The target is the lichenan-specific phosphotransferase enzyme IIA component from Clostridia.

Target sequence: MNAVEKSMEIIAYGGEGKSLSMMAIQKAREGSFEEAGELLRQAHEAIVKCHQCHSELLFYDAERQDLQVSMLLVHAADHLTSADMTEAMAEEMIHLYKAVREEKKHV

Starting minibinder sequence: MSSALREIIETGKATPVALANAYQEILRAPEPNQDDVEILIDVAESQLEVDEENGLDVDFIQILIPELKQLQ

Structure prediction before any mutation:
């Protein structure tokens, strides 16, 4: 197992998921809710792959118990968590922007 | 030229995963192709500016650029 390579994959998939989540928020702010939903779907797909890469490390370590922990690996795990949080918050922000636009229709 | 790098150039899409794929192809060669390394650095640095301006995640690109420069 090349832990550096796998850590870079986790950071790449996580970063892609975070950027797509951020773009989804930006589209929802503009009122483009269909585009926001599609971007969030793509973000989820990237984050699923991020989790798959992380699970490969977990299974390797559980079996072999020879995985060397580096600051890059710790950062990759933090990045995965950040991506999960960003996706969850993007979903809530989309709901908020929908609610704000619905309120404006009644003013 | 790495096939992942060619795809980035042809599509104009330098996503973190696309950049990572190009980096991994460079590392798999017996020795790094210096033309590919230089092109990927240029692409990554350009994309960093775009992503920073758009408020997108830049963490992977900021890690990647120093790693590529070590291959020179």

Every structure and every effect on binding described here is a computed prediction, not a measurement.

Step 1: Does the I63W variant hold on to the target more tightly than the starting binder?

Prediction: Seemingly not; its grip loosens greatly. I63, in the binder's fourth helix, rests against target M8 and I11, whereas the tryptophan variant has no reliable placement on the target. The large ring probably does not fit this hydrophobic patch. The starting binder remains the working design.

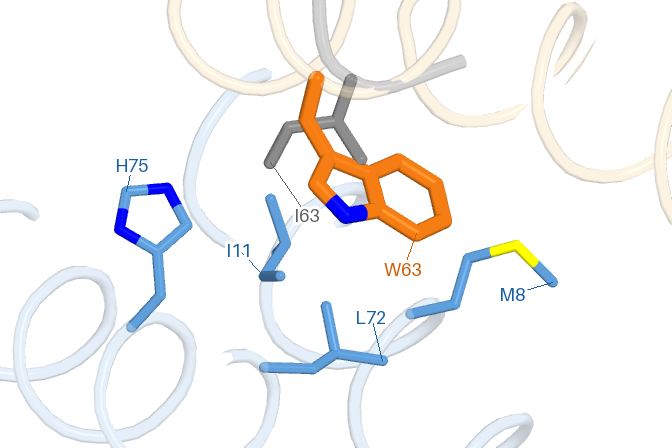
I63W near target M8, I11, L72 and H75, with the old side chain in gray, the new one in orange and target residues in blue. Only one of the repeated predictions is pictured each time, with dashes for its possible hydrogen bonds; some don't hold up in repeat predictions, and the text doesn't count them.

Step 2: What impact does E38A/F60S have on binding strength?

Prediction: Binding strength drops sharply, and neither change is kept. Binder E38 has no lasting contact with the target, but F60 covers target M8, I11 and A12. The variant's position is uncertain. Trading that aromatic ring for a small polar group is the likelier cause, although the two changes are not tested apart.

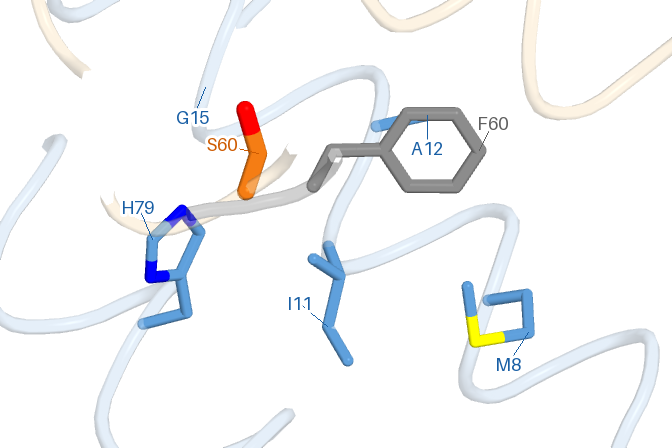
F60S beside target M8, I11, A12, G15 and H79.

Step 3: Where does the D59P variant land relative to the working design?

Prediction: Far below it, so aspartate stays. Binder D59, in the fourth helix, hydrogen-bonds to target H75 and lies against both H75 and H79. With proline, no convincing complex emerges. Proline cannot supply that hydrogen bond and also constrains the backbone, and either effect could matter.

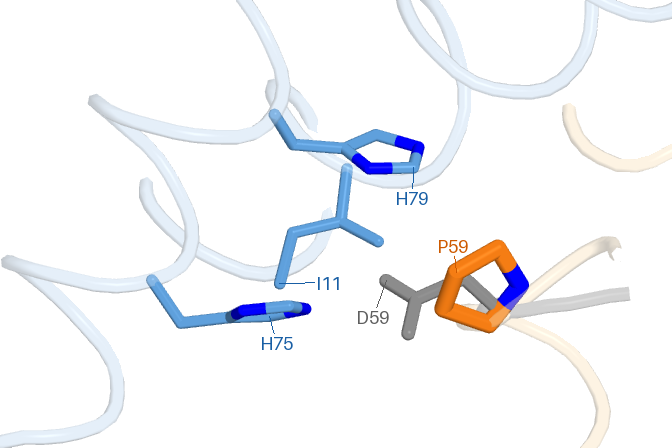
D59P laid onto the earlier design's pose, with target I11, H75 and H79.

Step 4: What is the verdict on R28H: tighter, looser or the same binding?

Prediction: Tighter, and R28H enters the working design. R28, in the binder's second helix, makes no consistent contact with the target. Histidine sits against target E5 and hydrogen-bonds to it. Although arginine might seem the natural partner for a glutamate, the shorter, less flexible histidine appears to hold a donor in a better place.

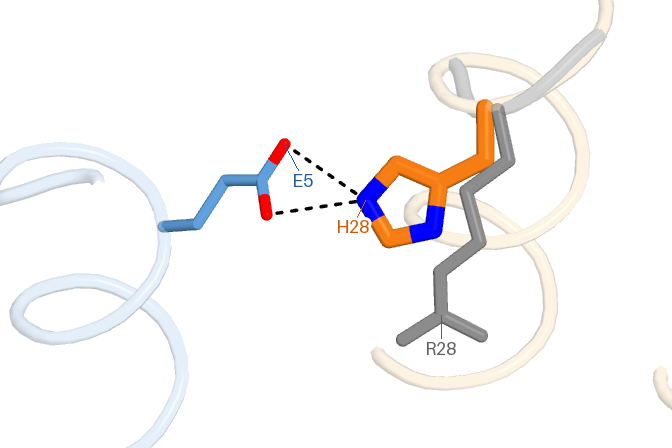
R28H next to target E5.

Step 5: Is binding increased, decreased or unchanged by A20T?

Prediction: Greatly decreased, and the change is dropped. A20, in the binder's second helix, only grazes target A12, yet the threonine variant cannot be placed with confidence. A light contact need not mean spare room: the gap may admit a methyl group but not a branched side chain bearing a hydroxyl.

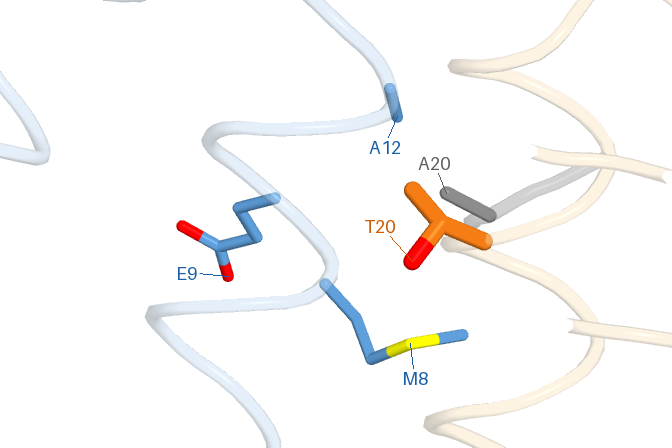
A20T with target M8, E9 and A12.

Step 6: Does P16R/V17A give the binder a firmer hold?

Prediction: Seemingly not; the hold is far weaker, and both changes are discarded. Binder P16 nestles against target A12 and E16. Its neighbour V17 meets target Y13 and E16, with a backbone hydrogen bond to the latter. The variant finds no clear binding position. A long, charged arginine may disturb this close fit while alanine covers less surface, but their effects cannot be separated.

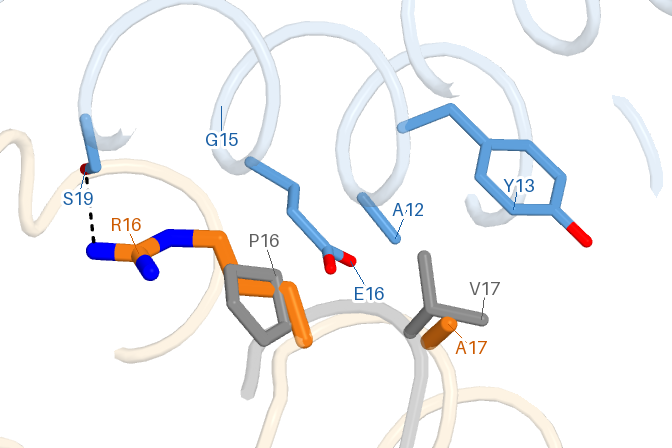
P16R/V17A facing target A12, Y13, G15, E16 and S19.

Step 7: How does L56H/F60D affect binding strength?

Prediction: It falls steeply, leaving the working design as it is. Binder loop residue L56 leans on target S19 and M23, and binder F60 on target M8, I11 and A12. No dependable arrangement survives the changes. Both make a hydrophobic contact more polar, and burying aspartate's charge could be especially costly, though neither change is isolated.

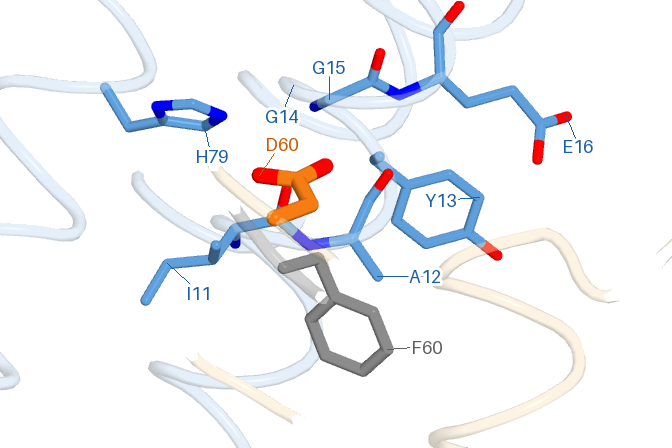
F60D laid onto the earlier design's pose, with target I11 through E16 and H79.

Step 8: Where does I63M stand against the working design?

Prediction: Far below it, and isoleucine is retained. Binder I63 contacts target M8 and I11, while the methionine variant has no well-defined place on the target. Methionine is also hydrophobic and similar in size. Together with the tryptophan result, this suggests that the site favors isoleucine's compact, branched shape.

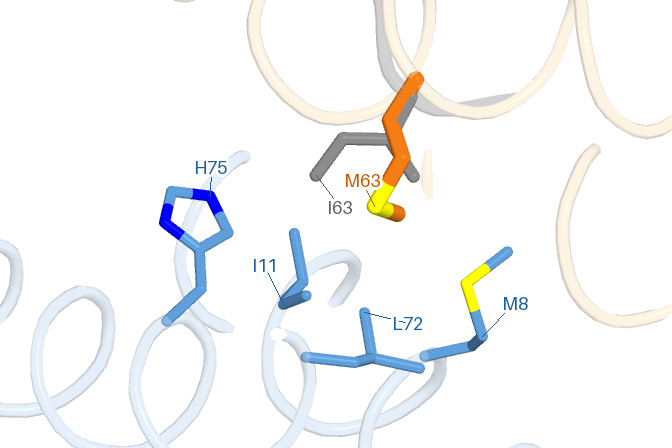
I63M among target M8, I11, L72 and H75.

Step 9: Is binding tighter, looser or the same with D59N/L64Y?

Prediction: Much looser, so the pair is set aside. In the working design, binder D59 hydrogen-bonds to target H75 and H79, and binder L64 just brushes target M8. How the variant would dock is unclear. Neutral asparagine may be a poorer partner for the histidines, tyrosine may crowd the interface, or both.

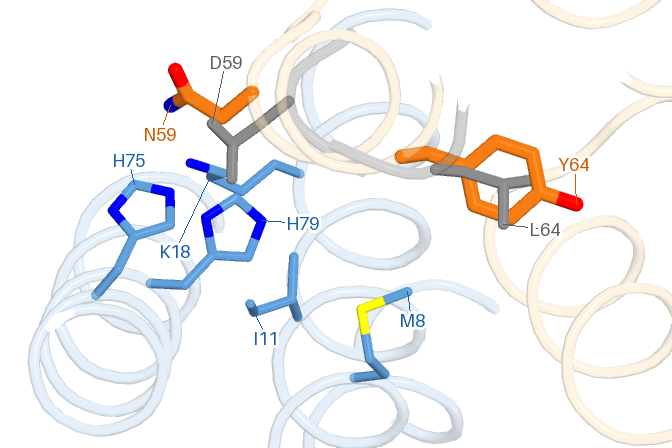
D59N/L64Y with target M8, I11, K18, H75 and H79.

Step 10: Does G55F increase binding, decrease it or leave it unchanged?

Prediction: It decreases binding markedly, and glycine stays. G55 lies in a binder loop, in faint contact with target M22. Phenylalanine might be expected to suit a methionine, but the variant yields no trustworthy complex. The contacts do not explain this; perhaps the loop needs a backbone bend that glycine adopts more easily.

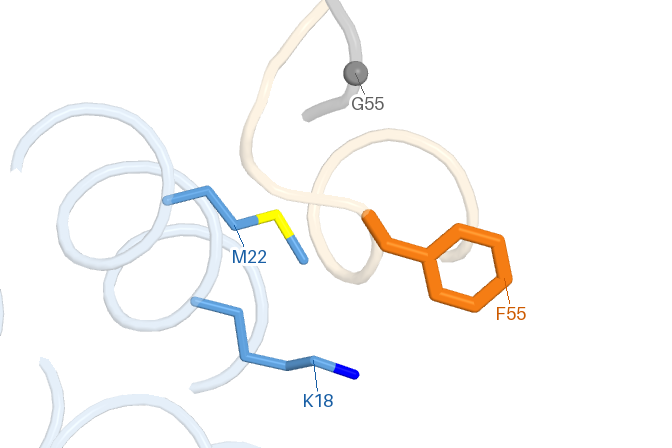
G55F laid onto the earlier design's pose, near target K18 and M22.

Step 11: Does the P16Y/D59V variant grip the target more tightly?

Prediction: Seemingly not; its grip slackens severely, and it is not carried forward. Binder P16 fits against target A12 and E16, while binder D59 engages target H75 and H79. The variant's contacts cannot be assigned reliably. Valine's side chain cannot hydrogen-bond to the histidines, and tyrosine is much bulkier than proline, so either could be responsible.

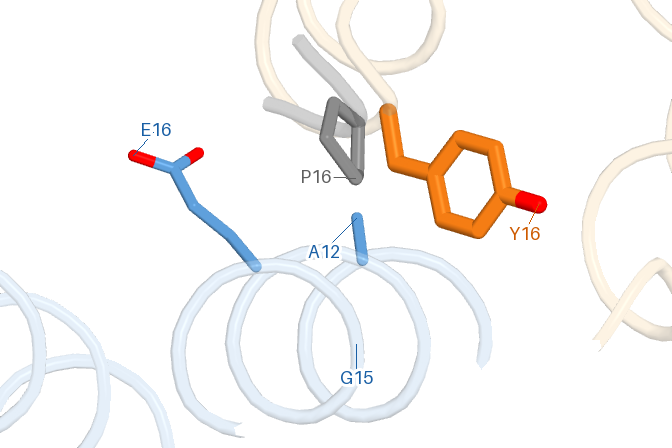
P16Y beside target A12, G15 and E16.

Step 12: What does L27V/P66V do to binding strength?

Prediction: It lowers it by a large margin, and neither change is adopted. L27, in the binder's second helix, touches target E5, whereas P66, in its fourth, has no regular partner on the target. The variant's placement is unresolved. Valine at position 27 may be too short to reach, or the two valines may unsettle their helices.

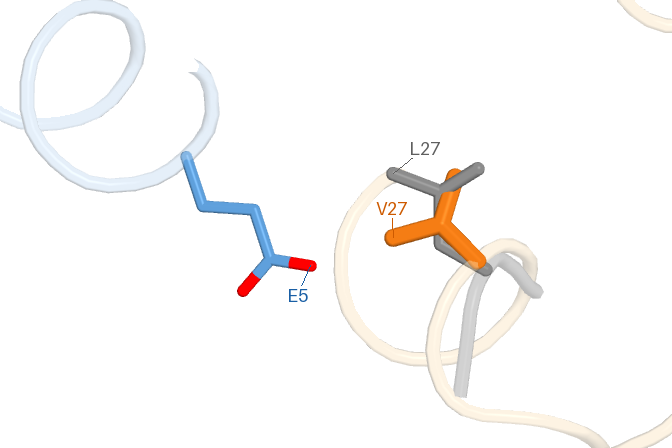
L27V next to target E5.

Step 13: Does P16L land above, below or on par with the working design?

Prediction: Below it, so proline remains. Binder P16 lies against target A12 and E16; leucine instead meets target G15 and makes a backbone hydrogen bond to E16. Elsewhere, binder D57 gains a hydrogen bond to target H79, but binder T15 loses its own to target E16. Proline's compact, rigid ring plausibly helps to position this end of the second helix.

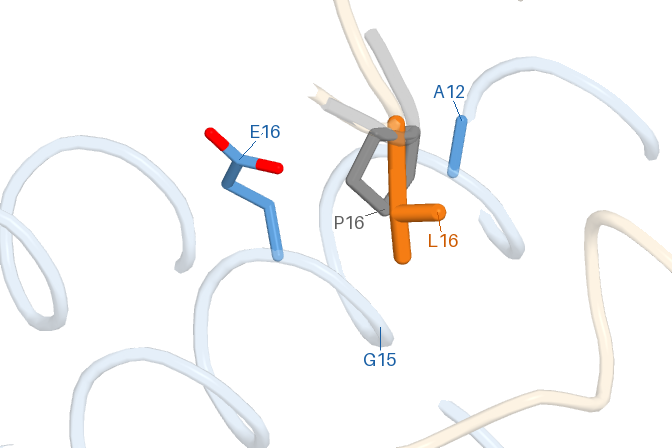
P16L with target A12, G15 and E16.

Step 14: Does D57N make binding tighter, looser or no different?

Prediction: Far looser, and the change is rejected. Binder loop residue D57 sits against target G15 and K18, forming a salt bridge with K18 and a backbone hydrogen bond to target S19. The asparagine variant lacks a credible bound position. Because asparagine keeps nearly the same shape without the charge, the salt bridge appears important.

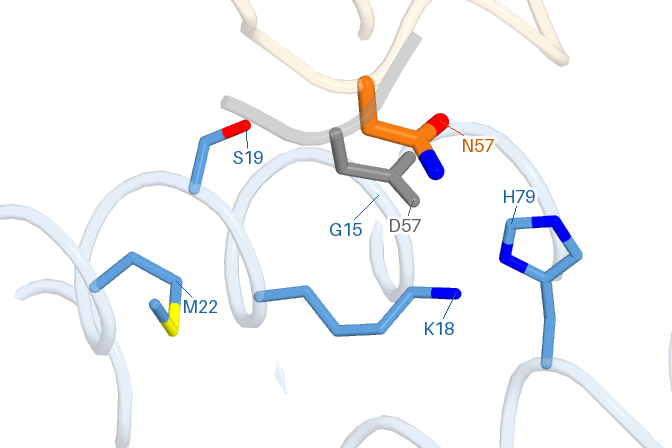
D57N among target G15, K18, S19, M22 and H79.

Step 15: With I63N, is binding increased, decreased or unchanged?

Prediction: Strongly decreased, and the working design keeps I63. The isoleucine's contact with target M8 and I11 gives way to an uncertain complex. A polar amide is probably a poor match for these two hydrophobic side chains. Larger, more flexible and more polar replacements have now all fared badly here.

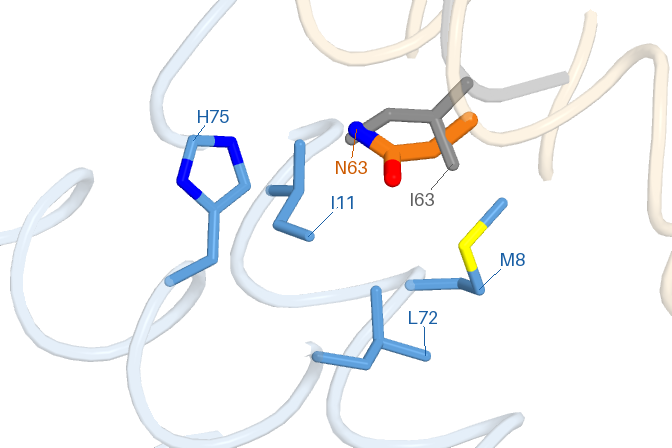
I63N near target M8, I11, L72 and H75.

Step 16: Does V17I/F60I strengthen the binder's hold on the target?

Prediction: Seemingly not; the hold weakens, and the pair is left out. Binder I60 reaches the same target residues as F60, namely M8, I11 and A12. Binder I17 keeps target Y13 and picks up A12, but loses valine's contact and backbone hydrogen bond with target E16. Binder T15 also loses its hydrogen bond to that glutamate.

There are gains: binder Q24 hydrogen-bonds to the backbone of target E5, binder D57 hydrogen-bonds to target H79, and binder D59 touches target I11. These apparently fail to offset the losses around target E16, although removing the aromatic ring could also contribute.

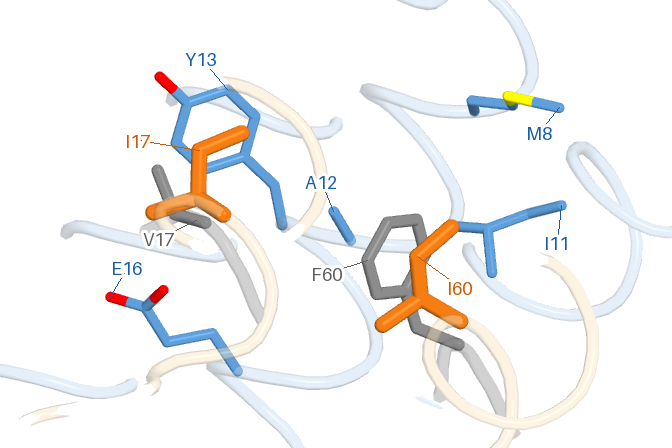
V17I/F60I facing target M8, I11, A12, Y13 and E16.

Step 17: What is the impact of Y23W/E67Q on binding strength?

Prediction: Binding strength rises greatly, and both changes join the working design. In the binder's second helix, Y23 rests on target M8 alone, while W23 spans target E5 and M8. In the fourth helix, binder E67 has no persistent contact, and Q67 lightly touches target M8. Binder D57 also gains a hydrogen bond to target H79. The broader tryptophan ring may bury more surface, and glutamine removes a negative charge that could repel the target's glutamates. Neither change can be credited alone.

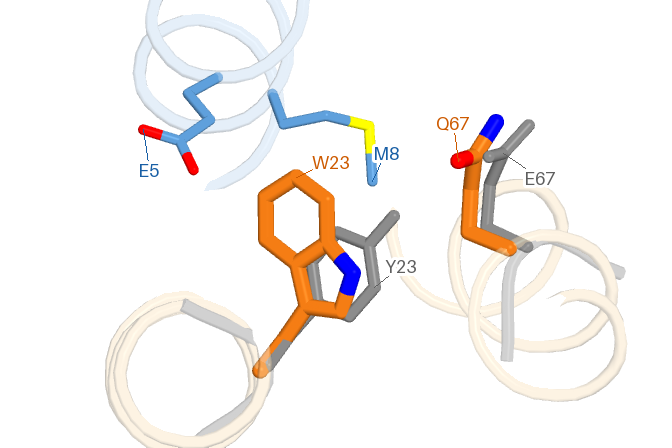
Y23W/E67Q beside target E5 and M8.

The best design overall carries Y23W/R28H/E67Q. It is predicted to bind far better than the starting binder, and its interface is modelled with confidence.

Final sequence: MSSALREIIETGKATPVALANAWQEILHAPEPNQDDVEILIDVAESQLEVDEENGLDVDFIQILIPQLKQLQ

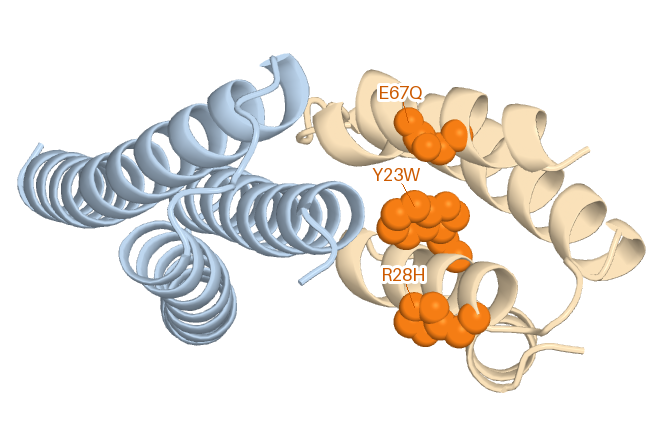
The whole final complex, with the target in pale blue, the binder in pale orange and the side chains of Y23W/R28H/E67Q as orange spheres.

What does this target want from a binder?

The predictions favor closely fitted hydrophobic side chains over target M8, I11 and A12, supplied by binder F60 and I63 with L64 alongside. Around target E5, M8 and E9, they favor the binder's broad W23 ring, tested only together with Q67, plus contact from L27 and hydrogen bonds from Q24 and H28. Binder T15, P16 and V17 provide a compact fit along target A12, Y13 and E16, and their hydrogen bonds to E16 appear worth preserving.

The predictions also favor a negative charge at binder position 57 for target K18 and, less cleanly tested, an aspartate at 59 for target H75 and H79. Nearby, binder L56 covers target S19 and M23, and binder N54 makes a backbone hydrogen bond to target Q26.

They argue against polar residues on the hydrophobic patch, neutralizing either aspartate, and enlarging binder A20 or G55 merely because their contacts look slight. Even conservative changes such as I63M and D57N carry large predicted costs, so shape and charge both seem to need a close match.